Interviewer: What is the target?

Designer: A tRNA (guanine-N(1)-)-methyltransferase from Bacillota, possibly just one domain of it. The site is an exposed strand edge beside a largely hydrophobic helix face. All structures and binding changes here are computed predictions, not observations.

Interviewer: The target sequence is MDSLTNKGKVIITAPQGKTFNEKMAQDWSKEENLTFICGHYEGFDQRVYDLADETVSIGDYVLTGGELPTMSMIDATVRLLPGILGNAASPVEESFSHGLLEYPQYTRPADFEGQKVPEVLTSGNHQKIAEWRHKEALRATYLHRPDMLAERILTDEEKKMLEEIKLEKEN

The starting binder, a 70-residue minibinder, is TIITIEIRTIKTGGTIILRVITGGRVTLRFTFRMNGLRIIIIHINEDGDDDNDFDRLVKKLLKKLQRRRR

Predicted complex (target, then binder):
Amino acid sequence: MDSLTNKGKVIITAPQGKTFNEKMAQDWSKEENLTFICGHYEGFDQRVYDLADETVSIGDYVLTGGELPTMSMIDATVRLLPGILGNAASPVEESFSHGLLEYPQYTRPADFEGQKVPEVLTSGNHQKIAEWRHKEALRATYLHRPDMLAERILTDEEKKMLEEIKLEKEN
Amino acid sequence: TIITIEIRTIKTGGTIILRVITGGRVTLRFTFRMNGLRIIIIHINEDGDDDNDFDRLVKKLLKKLQRRRR
């Protein structure tokens, strides 16, 4: 199958653009082709901007050029492609974690200065591990980025988990 | 001068046809494909002599992404 003329989505990185986010990366990862146009901080001839489908900013700050934002956006997009991270057998990671902060991760040692890895993570029960991870992603998002929850359509199970999180006391 | 960007997918790789819109240099720097997505980077450079840093960054990124395959 050939596409004789298919530029896909054409993107310019510039500070006046819409601020880049995970949703954009997700949309871009579904494209057949992405073309990035980048260059000096001085900007381009306006007719170059007119070629772009999107002008996208890495944030509300000015850099010396579009090169680093372009690399960051490629990294963020490509990591979402199936099989890129070497886990092609992973379930879809997860509509459950979409739009959430990541759950806590632990490495060795299992006991660090009296602080133990949660027992569920060493239990071998993959279903309970997945449930724990999802609840912890909701907790992290609730505590640190509640704005991300405000725009999320929660499932009934997520609403239940969130209520449990709100009721839990800190000791 | 007008830059016309046409992107073609051909069996041996992607091809871009460019025309210069301004007096600056326009160079296709990289085309690569990962799992059905083709990424094309067009670097517009007035002096054409800053390849070293940009090329290094792109190559490091590609190496990093390929190394994460498990």

How do they fit together?

Designer: The binder's fourth strand pairs with the target strand N33 to C38 through backbone hydrogen bonds. The binder's helix lies against target E67, M71, I74, D75 and V78. Each candidate is made from the best design so far, the incumbent, and compared with it.

Interviewer: What do L37Q and E46L together do to affinity?

Designer: They are predicted to reduce it. Binder L37, on the pairing strand, rests against target E31, N33, L34 and L81, while loop residue E46 only grazes target H40. The candidate has no reliable docked structure. Putting a polar amide between two target leucines is the likelier cause, though the mutations aren't separated. Both are dropped.

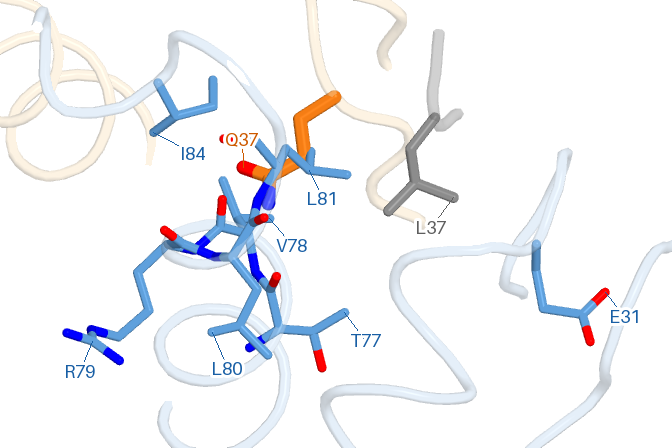
L37Q overlaid on the earlier pose near target E31, V78 and L81, with the old side chain gray, the new one orange and target residues blue. Here and below, any dashes link polar atoms that lie close in one sampled model; only those that persist from model to model count as bonds in the text.

Interviewer: What is the expected effect of L61F on binding?

Designer: It is expected to enhance binding. In the binder's helix, L61 contacts target M71, I74 and D75. Phenylalanine keeps all three and reaches V78, although binder N35 loses contact with target I84. The larger ring probably covers this hydrophobic face more fully. This candidate becomes the incumbent.

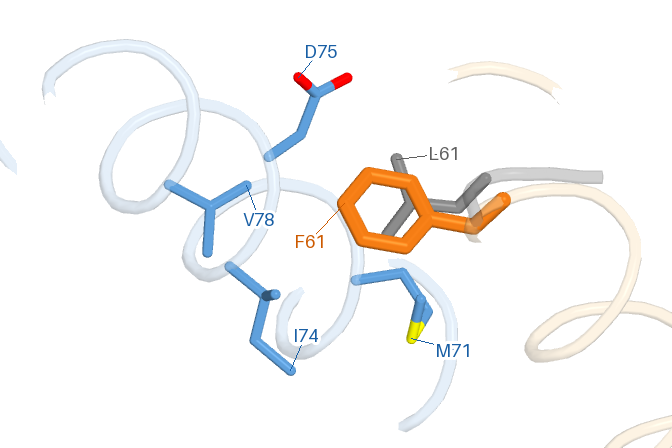
L61F with target M71, I74, D75 and V78.

Interviewer: Do I3H, I40M, I42Y and F61E improve complementarity at the interface?

Designer: No, predicted binding is far worse, and no convincing complex forms. Binder I3, in the first strand, has no lasting target contact, but I40 and I42 hydrogen-bond to the target's backbone and flank its T35. F61E puts a negative charge against a hydrophobic patch and next to target D75, which looks costly. With four mutations at once, I can't assign the blame, and none is kept.

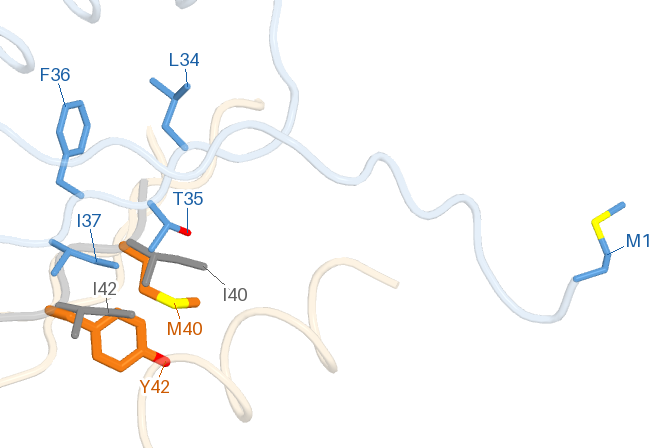
I42Y and I40M with target L34, T35, F36 and I37.

Interviewer: What does R69A do to affinity?

Designer: The prediction leaves it about where it was. Binder R69, at the helix's end, only brushes target I84. Alanine settles against that residue, and binder L65 gains target D75, but binder H43 loses target E67 and binder F54 loses target M71. The gains and losses may cancel. The incumbent stays.

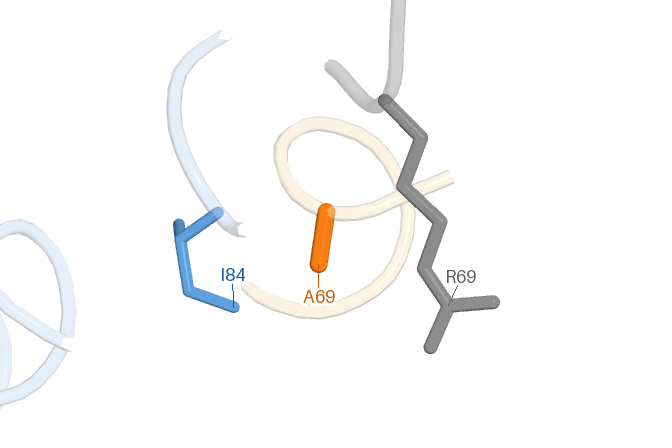
R69A beside target I84.

Interviewer: What should R38E with I39A do to binding?

Designer: They are expected to diminish it greatly. Both sit on the pairing strand. Binder R38 makes backbone hydrogen bonds with target E32 and L34 and lies against N33, while binder I39 contacts target F36 and I74. The candidate cannot be placed with confidence. Glutamate might be repelled by target E32, and alanine would leave a hydrophobic gap; either could be responsible. Neither carries forward.

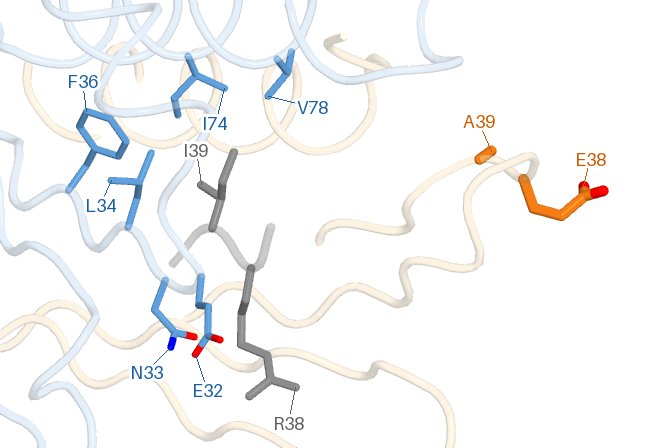
R38E and I39A overlaid on the earlier pose, with target E32, N33, F36 and I74.

Interviewer: Do M34L and L37N make a better fit?

Designer: No, modelled binding worsens sharply, and the binding arrangement becomes uncertain. Binder M34, in the third strand, touches target V78, and leucine is a conservative replacement. Asparagine is a more drastic change for binder L37, which lies against target L34 and L81. Both candidates with an amide at 37 lose ground, suggesting a need for hydrophobicity, but each carries another mutation. The incumbent stands.

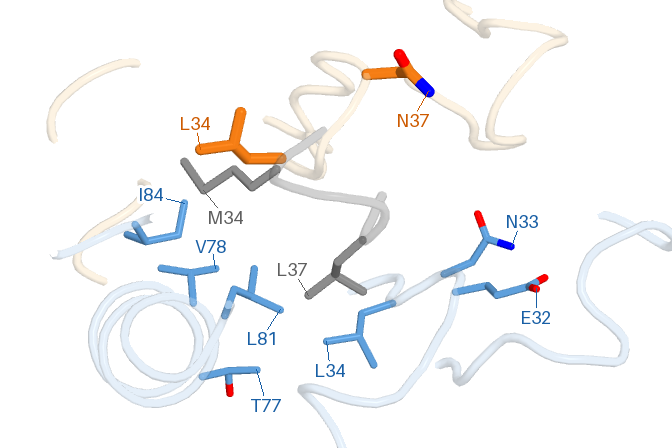
L37N and M34L overlaid on the earlier pose, with target L34, V78 and L81.

Interviewer: How do G36A and R68K affect affinity?

Designer: They leave predicted affinity about the same. Binder loop position 36 skims target E32 as either residue, and helix position 68 stays positively charged and only lightly touches the target around L85. Binder R69 gains target I84, while binder F61 loses target V78. These look like modest changes at the rim, and they aren't adopted.

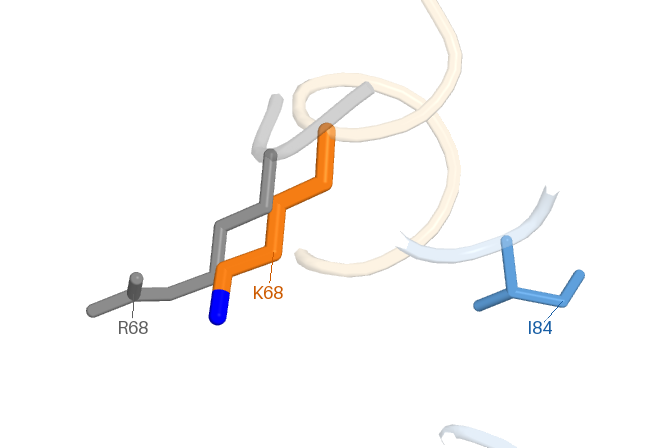
R68K beside target I84.

Interviewer: What is the expected effect of R70M?

Designer: Essentially no effect on binding is expected. This is the binder's terminal residue, and neither arginine nor methionine holds a contact with the target, so the added hydrophobicity seems to have nothing to work on. R70 stays.

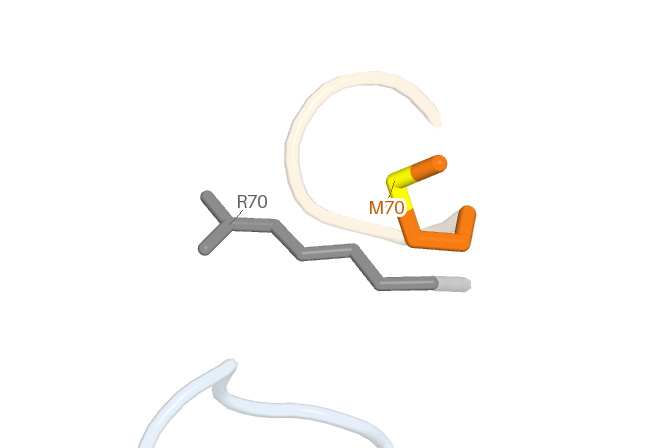
R70M, with the old binder overlaid on the new pose and no target residue close enough to draw.

Interviewer: Do M34I and I40T improve complementarity?

Designer: Yes, predicted binding improves. Binder I34 keeps methionine's contact with target V78 and adds L81 and I84, a hydrophobic cluster that suits isoleucine. Binder T40 preserves the backbone bonds to target L34 and F36 and the contact with T35; like isoleucine, threonine is beta-branched and comfortable in a strand. Binder T1 also gains target G83. The extra packing at 34 is a plausible reason, but neither mutation appears alone. Both enter the incumbent.

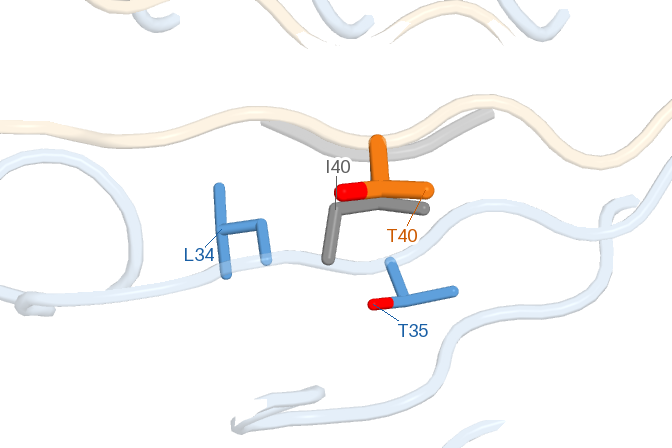
I40T with target L34 and T35.

Interviewer: What does K64Y do to affinity?

Designer: It is predicted to make little difference. Binder K64, in the helix, forms a salt bridge with target D75, which tyrosine merely grazes. Elsewhere, binder N35 and L65 gain contacts while T1, L18 and I34 each lose one. The salt bridge appears dispensable, perhaps because water competes for exposed charges. With no clear gain, K64 remains.

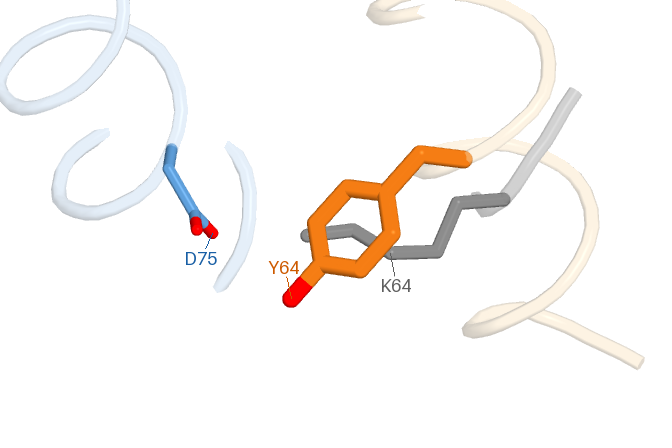
K64Y beside target D75.

Interviewer: What is expected from G13L, T15L, R68L and R69Q together?

Designer: They are expected to enhance binding. Binder positions 13, in a loop, and 15, in the second strand, have no steady target contact before or after. At the helix's end, L68 brushes target I84 and L85, where arginine brushed only I84, and Q69 gains contact with I84. Binder T1, I3 and L18 lose contacts. Uncharged residues may suit that hydrophobic target loop, yet R69A also reaches I84 without benefit, so no single mutation earns the credit. All four carry forward.

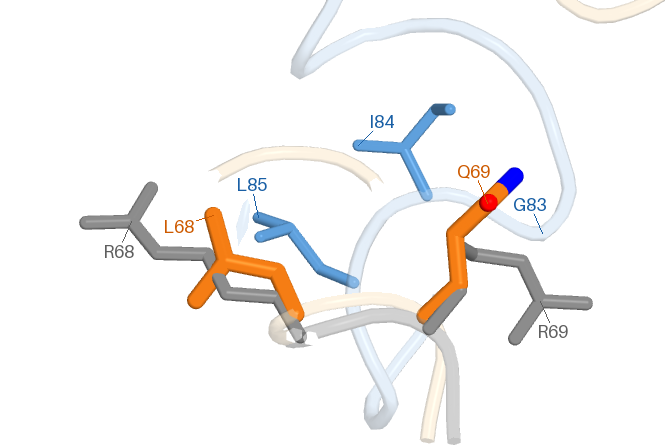
R69Q and R68L with target G83, I84 and L85.

Interviewer: Does I41P improve the fit?

Designer: No, computed binding is much worse, with no dependable pose. Binder I41 sits in the middle of the pairing strand, against target I74. Proline lacks a backbone NH and restricts the chain's geometry, so it probably distorts the strand whose neighbouring residues bond to the target. I41 is retained.

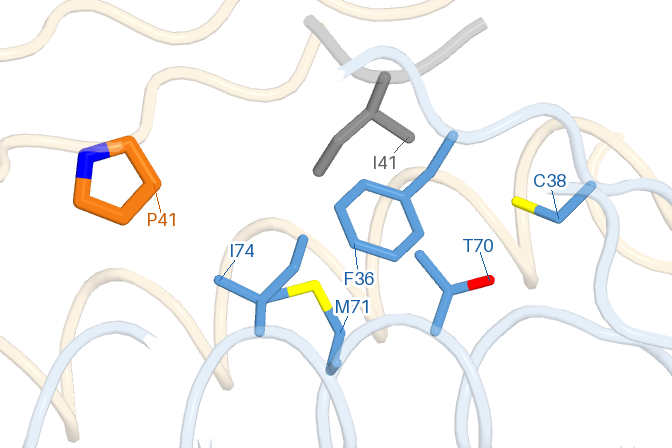
I41P overlaid on the earlier pose, with target F36, C38, T70 and I74.

Interviewer: What does I42K do to affinity?

Designer: It cuts predicted affinity severely. Binder I42 lies against target T35 and I37 and makes backbone bonds to F36 and C38. With lysine, no trustworthy complex emerges. A flexible, charged side chain likely replaces that compact hydrophobic packing poorly. The earlier candidate containing I42Y is consistent with a need for compactness, though it has other mutations. The incumbent holds.

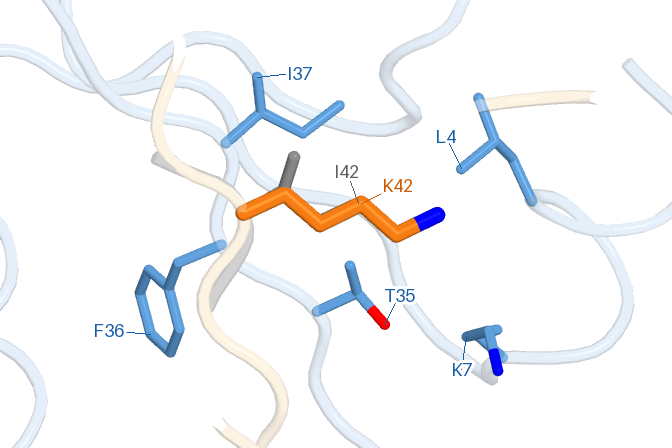
I42K with target L4, K7, T35 and I37.

Interviewer: What is the expected effect of R38F with F54R?

Designer: They are expected to diminish binding greatly, and the binder shifts position. Binder F38 keeps the backbone bonds but loses arginine's hydrogen bond to target N33 and its contact with S3. In the binder's helix, F54 contacts target C38, E67 and M71; arginine instead forms a salt bridge with E67 and a hydrogen bond to H40. Binder V58 also loses target M71, while I17 and L18 gain contacts near target L51. The new interactions apparently don't repay the losses, though I can't divide the cost between the mutations. Both are discarded.

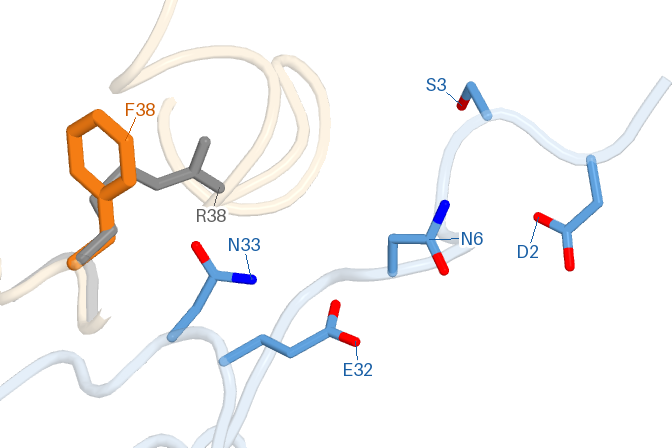
R38F with target D2, S3, N6, E32 and N33.

Interviewer: Does L62V improve complementarity?

Designer: Yes, modelled binding improves, although neither residue at this binder helix position makes steady target contact. Binder I41, L65 and L68 gain target T70, D75 and I84 respectively, while binder L37, I39 and F54 each lose a contact. A smaller side chain may let the helix settle differently, but the contacts don't clearly explain the gain. This is the new incumbent.

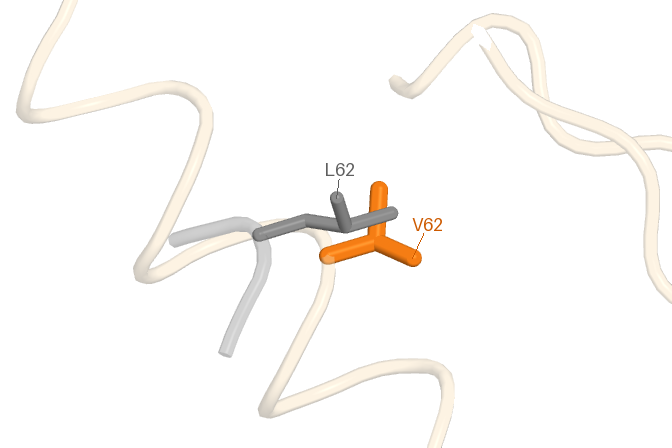
L62V, with no target residue close enough to draw.

Interviewer: What does N45S do to affinity?

Designer: The model leaves it about unchanged. At the end of the binder's pairing strand, asparagine and serine, both small and polar, only skim target H40. N45 stays.

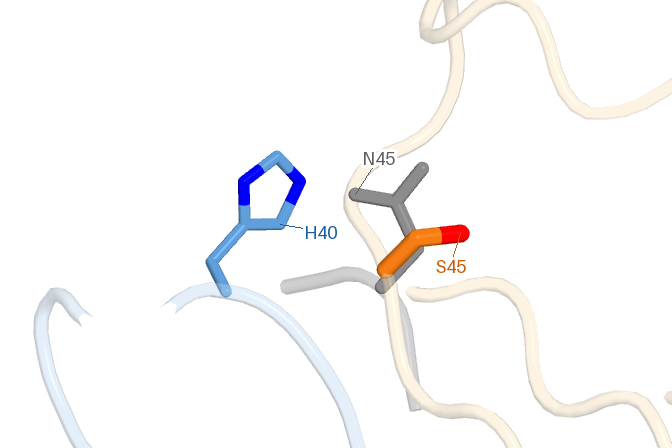
N45S beside target H40.

Interviewer: Which design is best overall?

Designer: The L62V candidate, which also carries G13L, T15L, M34I, I40T, L61F, R68L and R69Q. It is predicted to bind far better than the start, with a confidently modelled interface. Its sequence is TIITIEIRTIKTLGLIILRVITGGRVTLRFTFRINGLRITIIHINEDGDDDNDFDRLVKKFVKKLQRLQR

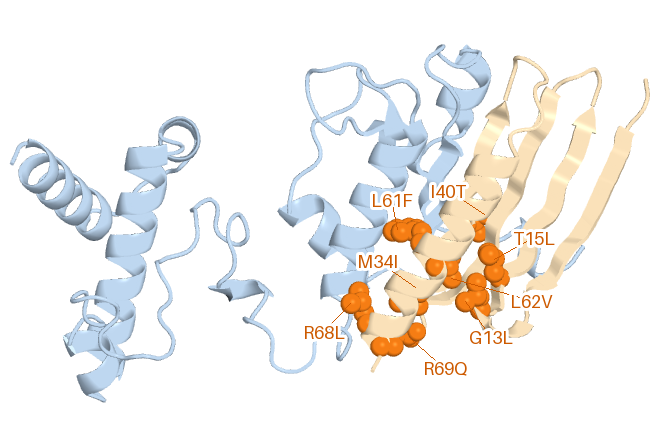
The final complex, with the target pale blue, the binder pale orange and side chains that differ from the start as orange spheres.

Interviewer: What does this target want from a binder?

Designer: The predictions favor an unbroken strand across binder positions 37 to 44, pairing with target E32 to C38. That strand does well with hydrophobic residues at 37, 39, 41 and 42, beta-branched isoleucine or threonine at 40, and arginine at 38 beside target N33. They also favor hydrophobic cover for target M71, I74, V78 and L81, supplied by binder F54, F61 and I34, with the evidence clearest for F61. Behind the interface, valine beats leucine at 62. Uncharged residues at 68 and 69 may help, while the salt bridge from 64 seems optional.

The clearest things to avoid are proline at 41 and lysine at 42. Polar residues at 37, alanine at 39, replacing R38 and charges at 54 or 61 also look risky, though that evidence comes only from combined mutations.